# Antibody Fv variants against a DUF222 domain-containing protein

The target was a DUF222 domain-containing protein from Solirubrobacterales, possibly a single domain of it. The site was a largely helical surface rich in charged side chains, together with a loop near the C-terminus.

Target sequence: MTSERAEAYRRVTHTLDELGPSKLLGDEQERIRRAADSLLFSQDAADRAARCAIEDIERLCRALVDSGRWHQATARRLADDVSHCGPVLMPELKAA

Starting Fv: VH: QVQLVQSGAEVKKPGASVKVSCKASGYTFTKLDTHWVRQAPGQGLEWMGRIKPRSGITKYAPRLQDRVTMTRDTSTSTVYMELSSLRSEDTAVYYCARDSDDSDYGLAYWGQGTTVTVSS VL: DVVMTQSPLSLPVTLGQPASISCKSSQSLLDMDGITYLNWFQQRPGQSPRRLIYEASNRASGVPDRFSGSGSGTDFTLKISRVEAEDVGVYYCMQSLEEPYTFGQGTRLEIK

Folding the sequences together gives this model.
Amino acid sequence: MTSERAEAYRRVTHTLDELGPSKLLGDEQERIRRAADSLLFSQDAADRAARCAIEDIERLCRALVDSGRWHQATARRLADDVSHCGPVLMPELKAA
Amino acid sequence: QVQLVQSGAEVKKPGASVKVSCKASGYTFTKLDTHWVRQAPGQGLEWMGRIKPRSGITKYAPRLQDRVTMTRDTSTSTVYMELSSLRSEDTAVYYCARDSDDSDYGLAYWGQGTTVTVSS
Amino acid sequence: DVVMTQSPLSLPVTLGQPASISCKSSQSLLDMDGITYLNWFQQRPGQSPRRLIYEASNRASGVPDRFSGSGSGTDFTLKISRVEAEDVGVYYCMQSLEEPYTFGQGTRLEIK
């Protein structure tokens, strides 16, 4: 695990501590934690579990913004931090 | 030192497509989003979209979303912007720009610009 | 979309005098993270835009201290304490709170 991935994970846990109690439902907090954990322990971002984690966090962040509960900047930062818990996405990036 | 180096000027006819490249250096390419902004002659700045280089996930300006495609190649640290069905109104300087690395989400670094001229 | 409105659009200034540019947003740019997502850019003739100010009031690296940003919520100001010849160009505010990022119309600064 690189220091960059560990730092991203710390940022995710910090966001959960700061915003979770007042700005997130319990199941939303668990979804974020599960996504970050799945990515942190993934060795290959092409891995189905890693891709599902990214997709779930993107869906959650979109729902938070669309409902007016969160501004895009905060949601985008969270999604970026969760994504950075995982490895670099190599196979899909090369296809593009 | 952060650099964004863009491909050279293009002259196109209406209805054609153009693909502009932006090669990044001086930072971890997959960490920070790359945006595209254009400027028609004598006009202001228009945000076109951005790509997250790690995932390839894109967001496009609604006015352009049916004609613009952004892709990236992490092996060359290069982002591409393709605009199809060109019109004379698409004549502009096209810039790539990188988001800030201090989490403030601004366009801190800009490429040199690529002039695209669309003429009949 | 967040609408950004600048005034004035044209700003002739005497060399050495102060200049002030206003930018208003159609919604508050203050996010729940405590950050105000308002940026100022300078575009000199024939050049790419250069970021001057981020987070409404922070000068970007290498920007002279005669440039300052202020404001909160929806009302923002860029000030130049003493205009120099090299300040000629167009100034843009931009919000980065929401995508699409949106720019003001630009303020053209000229030495009269």
């Amino acid at each position: 695990m690189t220091s960059e991935r560990a730092e991203a994970y710390r940022r995710v846990t910090h966001t959960l501590d700061e915003l979770g109690p007042s700005k997130l439902l319990g199941d939303e907090q668990e979804r974020i934690r599960r996504a970050a954990d799945s990515l942190l322990f993934s060795q290959d971002a092409a891995d189905r579990a890693a891709r599902c984690a990214i997709e779930d966090i993107e869906r959650l962040c979109r729902a938070l913004v669309d409902s007016g509960r969160w501004h895009q900047a905060t949601a985008r930062r969270l999604a970026d931090d969760v994504s950075h818990c995982g490895p670099v996405l190599m196979p899909e990036l090369k296809a593009a | 030192q952060v650099q964004l180096v863009q491909s050279g000027a293009e002259v196109k006819k209406p209805g054609a497509s153009v693909k502009v490249s932006c090669k990044a250096s001086g930072y971890t390419f997959t960490k920070l989003d790359t945006h595209w902004v254009r400027q028609a002659p004598g006009q202001g700045l228009e945000w076109m979209g951005r790509i997250k280089p790690r995932s390839g996930i894109t967001k496009y300006a609604p006015r352009l979303q049916d004609r613009v495609t952004m892709t990236r190649d992490t092996s060359t640290s290069t982002v591409y912007m393709e605009l199809s069905s060109l019109r004379s109104e698409d004549t502009a300087v096209y810039y790539c720009a990188r988001d800030s690395d201090d989490s403030d989400y601004g366009l801190a670094y800009w490429g040199q610009g690529t002039t695209v001229t669309v003429s009949s | 979309d967040v609408v950004m409105t600048q005034s004035p659009l044209s700003l002739p200034v005497t060399l050495g005098q102060p200049a002030s540019i206003s930018c208003k947003s159609s919604q508050s740019l203050l996010d729940m993270d405590g950050i105000t997502y308002l940026n100022w850019f300078q575009q000199r003739p024939g050049q790419s835009p250069r970021r001057l100010i981020y987070e409404a009031s922070n000068r970007a690296s290498g920007v002279p201290d005669r440039f300052s940003g202020s404001g909160s919520g929806t009302d923002f100001t860029l000030k130049i304490s003493r205009v120099e010849a090299e300040d000629v160009g167009v100034y843009y505010c931009m919000q980065s709170l929401e995508e699409p990022y949106t720019f003001g119309q630009g303020t053209r600064l000229e030495i009269k």

All structures and outcomes here were computed, and none was measured experimentally. Residues are numbered sequentially along each chain, not by an antibody scheme. Each step was built on and compared with the template, meaning the best design up to that point.

## The edges of the interface

In step 1, light-chain Y101L in CDR-L3 was predicted to be strongly deleterious. The tyrosine had only grazed target Arg76, and the leucine variant could not be placed reliably on the target. So faint a contact did not explain the loss, though the ring or its hydroxyl may have helped organize the surroundings of Arg76.

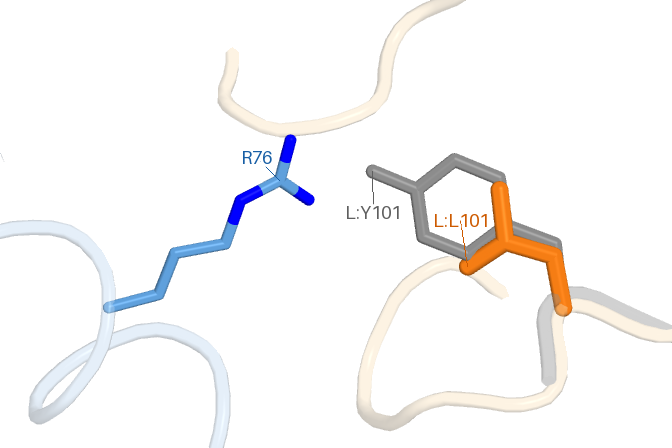
Light-chain Y101L laid onto the template pose near target Arg76, with the old side chain gray, the new one orange and the target blue. Throughout, dashed lines are the polar contacts of just the one model drawn; the discussion ignores those that don't recur across predictions.

Step 2, light-chain I35N in CDR-L1, was predicted to be neutral and was not kept. Isoleucine and asparagine both just brushed target Arg77, which suggested that polarity mattered little here.

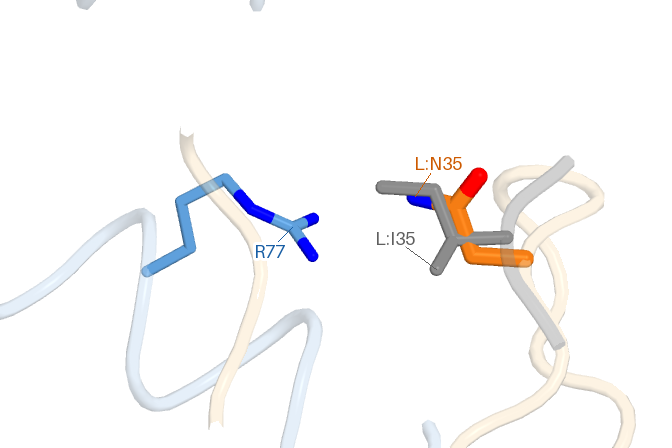
Light-chain I35N beside target Arg77.

The calculation strongly disfavored step 3, heavy-chain K31S in CDR-H1. The lysine had made only marginal contact with target Glu4 and His84, and the serine variant had no dependable binding geometry. A lost long-range attraction to Glu4 was one possible cause.

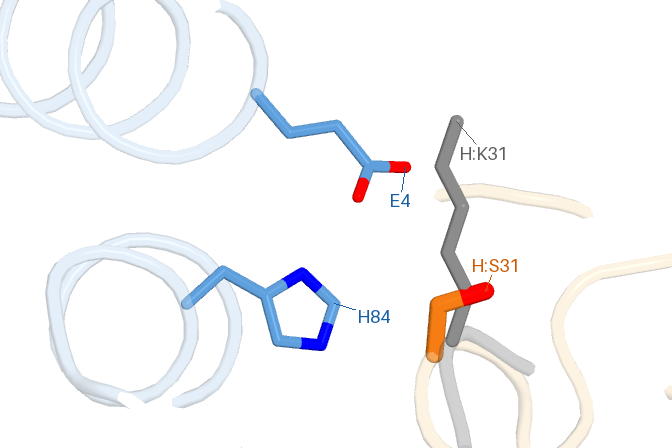
Heavy-chain K31S overlaid on the template pose, with target Glu4 and His84.

Light-chain L30H in CDR-L1, step 4, underperformed badly in silico. The leucine had scarcely reached target His71, yet with histidine the modelled complex became uncertain. The contacts offered no explanation; the leucine may have supported the shape of its own loop.

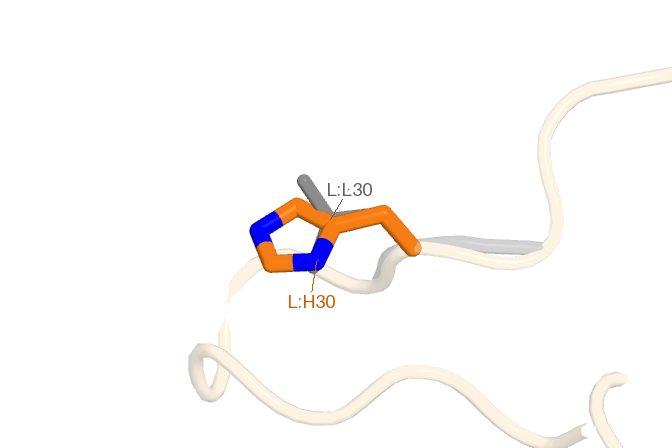
Light-chain L30H on the template pose, with no target residue near enough to draw.

## Around target Arg76 and Asp80

Step 5, heavy-chain D33G in CDR-H1, was predicted to destabilize the complex. The aspartate had sat close to the like-charged target Asp80, but removing it left the Fv without a reliable placement. Any relief from repulsion was perhaps outweighed by glycine's flexibility or by the loss of an acid near target Arg76.

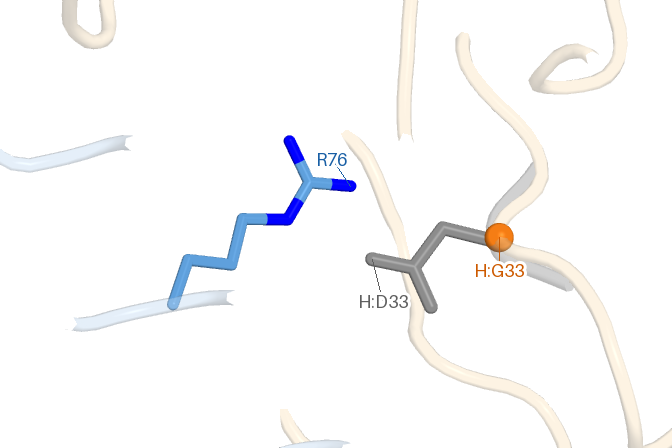
Heavy-chain D33G laid onto the template pose beside target Arg76.

With light-chain E99Y in CDR-L3, step 6, the Fv was predicted to bind far more weakly. The glutamate had formed a salt bridge with target Arg76 and, through its backbone, a hydrogen bond to target Gln72. Tyrosine removed the charge and added bulk, either of which could explain why no convincing complex emerged.

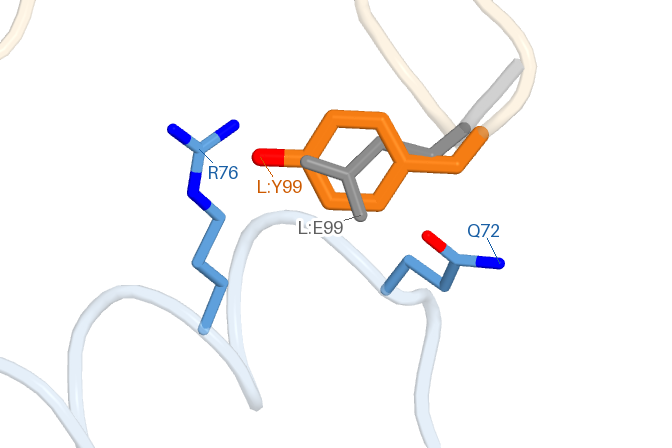
Light-chain E99Y on the template pose, with target Gln72 and Arg76.

Heavy-chain Y105V in CDR-H3, step 7, was heavily disfavored by the calculation. The tyrosine had lain against target Arg76 and Arg77 while hydrogen bonding to target Asp80 and the Arg77 backbone. Valine has neither the reach nor the hydroxyl for that role, the likely reason its variant could not be positioned with confidence.

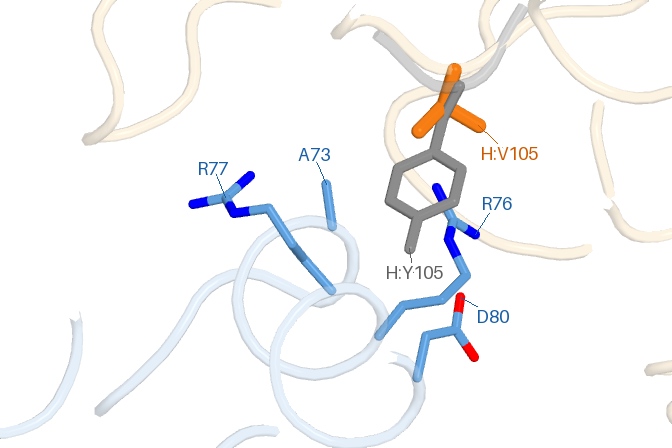
Heavy-chain Y105V among target Ala73, Arg76, Arg77 and Asp80.

## Across CDR-H2, CDR-H3 and CDR-L3

Step 8 combined heavy-chain R54Y+S103Y with light-chain L97V and underperformed the template in silico. Heavy-chain Arg54 had rested on target His84 and Val88 and hydrogen bonded to the backbone of target Gly86. Heavy-chain Ser103 had made a backbone hydrogen bond to target Arg77, while light-chain Leu97 had touched target His71 and paired its backbone with that of target Ala73. The variant's pose was unresolved, and the loss could not be assigned to any one substitution.

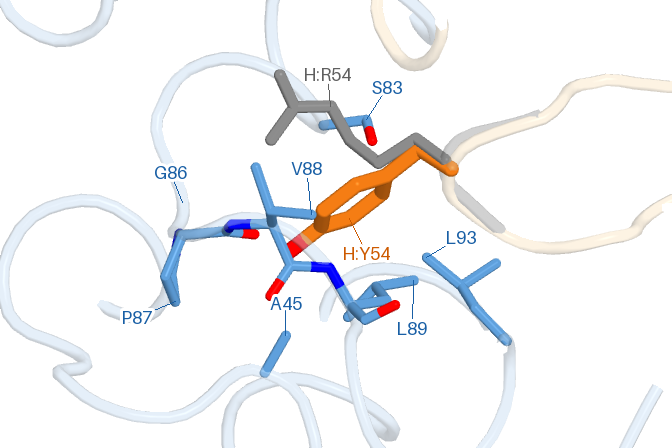
Heavy-chain R54Y on the template pose, with target Ala45, Ser83, Gly86, Pro87, Val88, Leu89 and Leu93.

## CDR-L3 beside target Gln72 and Arg76

In step 9, light-chain E99Q was predicted to be deleterious, so the starting Fv remained the template. Glutamine kept roughly the size of glutamate but could not form its salt bridge with target Arg76, and no trustworthy pose resulted. This pointed to a role for the negative charge.

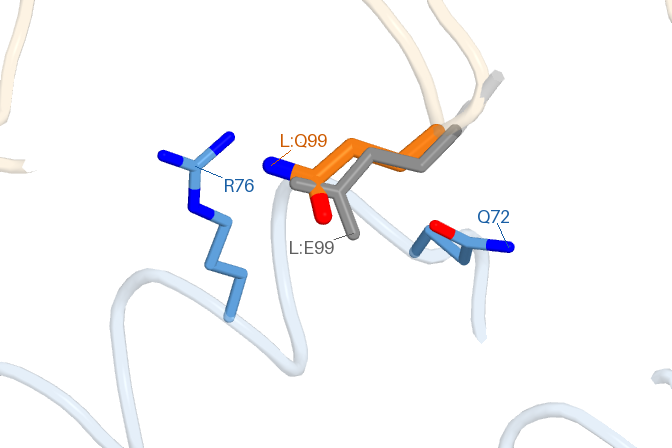
Light-chain E99Q overlaid on the template pose, with target Gln72 and Arg76.

In step 10, light-chain E99D was predicted to be beneficial, and the variant became the template. The aspartate nestled against target Gln72, without the earlier backbone hydrogen bond or the salt bridge to target Arg76. Elsewhere, heavy-chain Arg50 settled against Arg76, light-chain Leu97 gained a backbone pairing with Gln72, and light-chain Glu98 traded its packing on Gln72 for a hydrogen bond to target His71. Light-chain Asp31 lost its hydrogen bonds to His71 and the backbone of target Thr74.

Taken with tyrosine and glutamine, this suggested that the position preferred a short acid and that the direct salt bridge was dispensable.

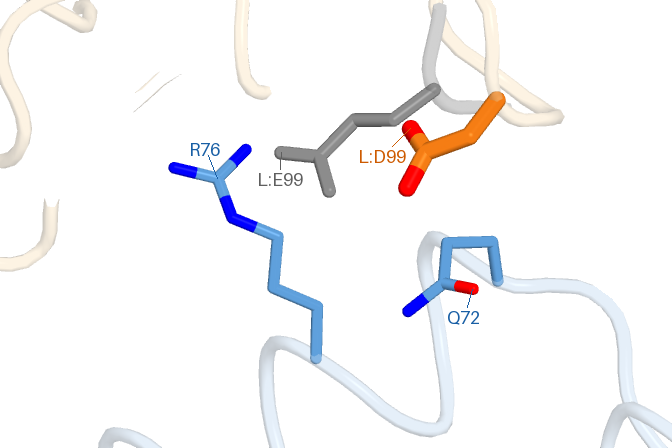
Light-chain E99D beside target Gln72 and Arg76.

Step 11, light-chain Y101P, was predicted to destabilize the complex severely. In the new template the tyrosine hydrogen bonded to target Arg76, whereas the proline variant had no well-defined placement. Proline could not supply that bond and may also have distorted the loop. As with leucine, the aromatic ring and hydroxyl were both gone.

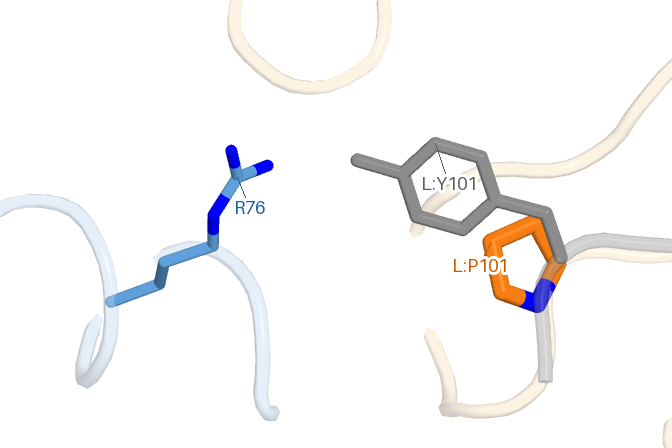
Light-chain Y101P laid onto the template pose near target Arg76.

## The CDR-H2 and CDR-L1 flanks

Heavy-chain K52S+S55T with light-chain M32I, step 12, outperformed the template in silico, and all three were carried forward. Heavy-chain Lys52 had formed a salt bridge with target Asp80 but also sat near the positive target Arg76; serine made no persistent target contact. Heavy-chain Thr55 packed against target Leu89, where serine had only skimmed Leu89 and Met90. Light-chain Met32 had touched target Leu19, Lys23 and Trp70, while isoleucine met Leu19 and Thr74. Heavy-chain Lys59 also came near the like-charged target Arg62.

Less repulsion at Arg76 or better nonpolar packing could explain the gain, but no substitution was tested alone.

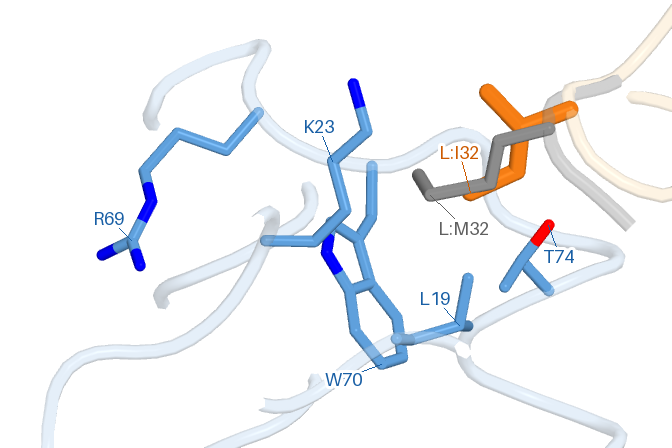
Light-chain M32I with target Leu19, Lys23, Arg69, Trp70 and Thr74.

The calculation was indifferent to step 13, heavy-chain T58N in CDR-H2, and the template kept threonine. Neither side chain held a lasting contact with the target, consistent with the lack of effect.

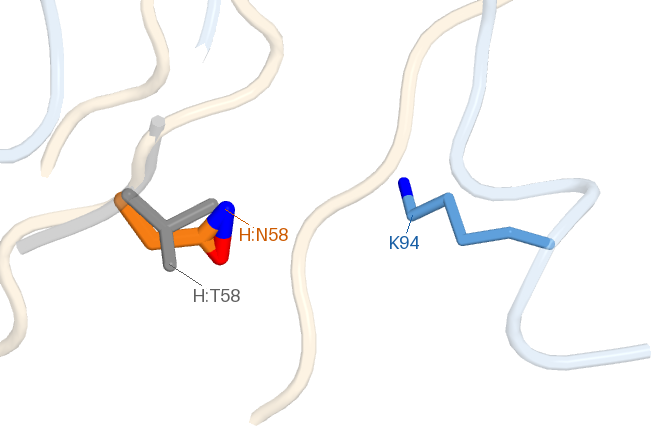
Heavy-chain T58N with target Lys94.

## The CDR3 loops at target Arg76 and Arg77

With heavy-chain S103R in CDR-H3, step 14, the Fv was predicted to bind more tightly and became the template. Arginine kept the backbone hydrogen bond to target Arg77, added a salt bridge with target Asp81 and lay against target Arg11. Heavy-chain Lys31 also gained packing against target Glu4. These additions apparently outweighed the cost of another positive charge near Arg11 and Arg77.

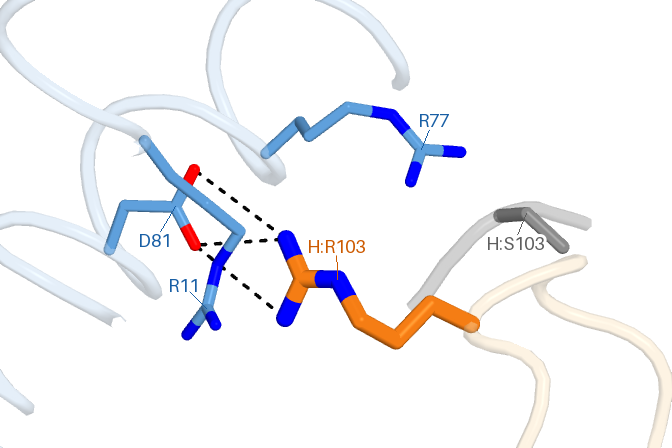
Heavy-chain S103R among target Arg11, Arg77 and Asp81.

Light-chain Y101Q, step 15, was disfavored by the calculation and was not kept. The tyrosine's hydrogen bond to target Arg76 gave way to a glancing contact, and heavy-chain Arg103 lost its packing against target Arg11. The penalty was smaller than for leucine or proline on earlier templates, but a polar group alone seemed unable to replace a hydroxyl held out on a rigid ring.

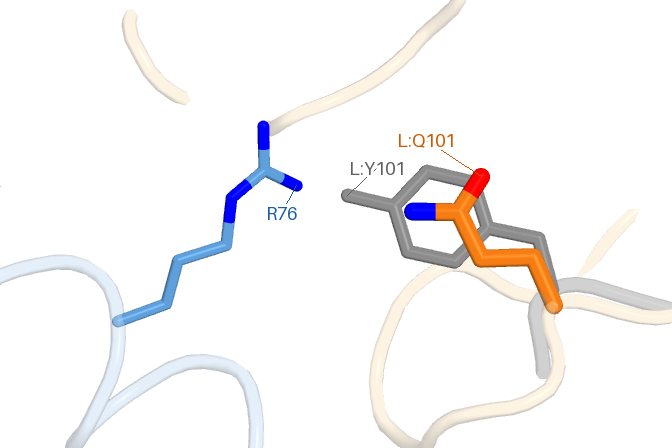
Light-chain Y101Q beside target Arg76.

## The whole interface

The best design came from step 14 and carried heavy-chain K52S+S55T+S103R and light-chain M32I+E99D. It far outperformed the starting Fv in silico, and its interface was predicted with confidence.

Final Fv: VH: QVQLVQSGAEVKKPGASVKVSCKASGYTFTKLDTHWVRQAPGQGLEWMGRISPRTGITKYAPRLQDRVTMTRDTSTSTVYMELSSLRSEDTAVYYCARDSDDRDYGLAYWGQGTTVTVSS VL: DVVMTQSPLSLPVTLGQPASISCKSSQSLLDIDGITYLNWFQQRPGQSPRRLIYEASNRASGVPDRFSGSGSGTDFTLKISRVEAEDVGVYYCMQSLEDPYTFGQGTRLEIK

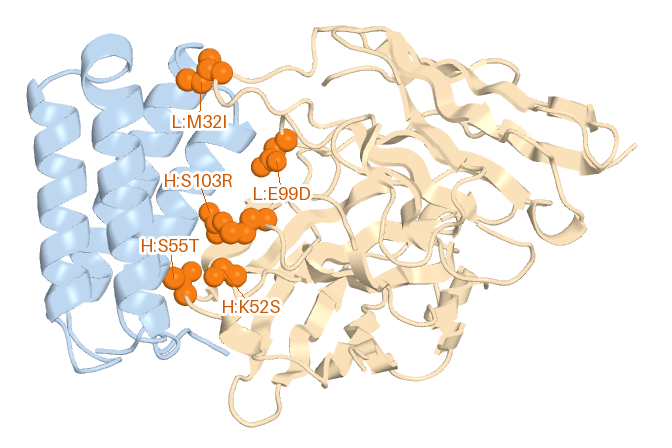
The final complex, with the target pale blue, the Fv pale orange and side chains that differ from the start as orange spheres.

The modelled interface centered on target Arg76 and Arg77, where the predictions favored tyrosines and acids. Heavy-chain Tyr105 lay across both arginines and hydrogen bonded to target Asp80. Arg76 formed salt bridges with heavy-chain Asp33 and Asp99 and a hydrogen bond with light-chain Tyr101, while light-chain Asp33 and Tyr37 held Arg77. Of these, heavy-chain Asp99 and light-chain Asp33 and Tyr37 were never varied.

Around that core, the predictions favored a short acid at light-chain 99, an arginine at heavy-chain 103 that reached target Asp81, and retention of heavy-chain Lys31 and light-chain Leu30. Heavy-chain Arg54 engaged target Glu4 and the loop around target Val88. A small neutral residue at heavy-chain 52 and branched side chains at heavy-chain 55 and light-chain 32, each facing a target leucine, were favored as a set.

The predictions argued against replacing heavy-chain Tyr105 or light-chain Tyr101 with nonaromatic residues, and against removing the acid at heavy-chain 33 or light-chain 99. Sparse contact was a poor guide to tolerance: light-chain 35 and heavy-chain 58 accepted asparagine, but histidine at light-chain 30 and serine at heavy-chain 31 were both predicted to be strongly deleterious.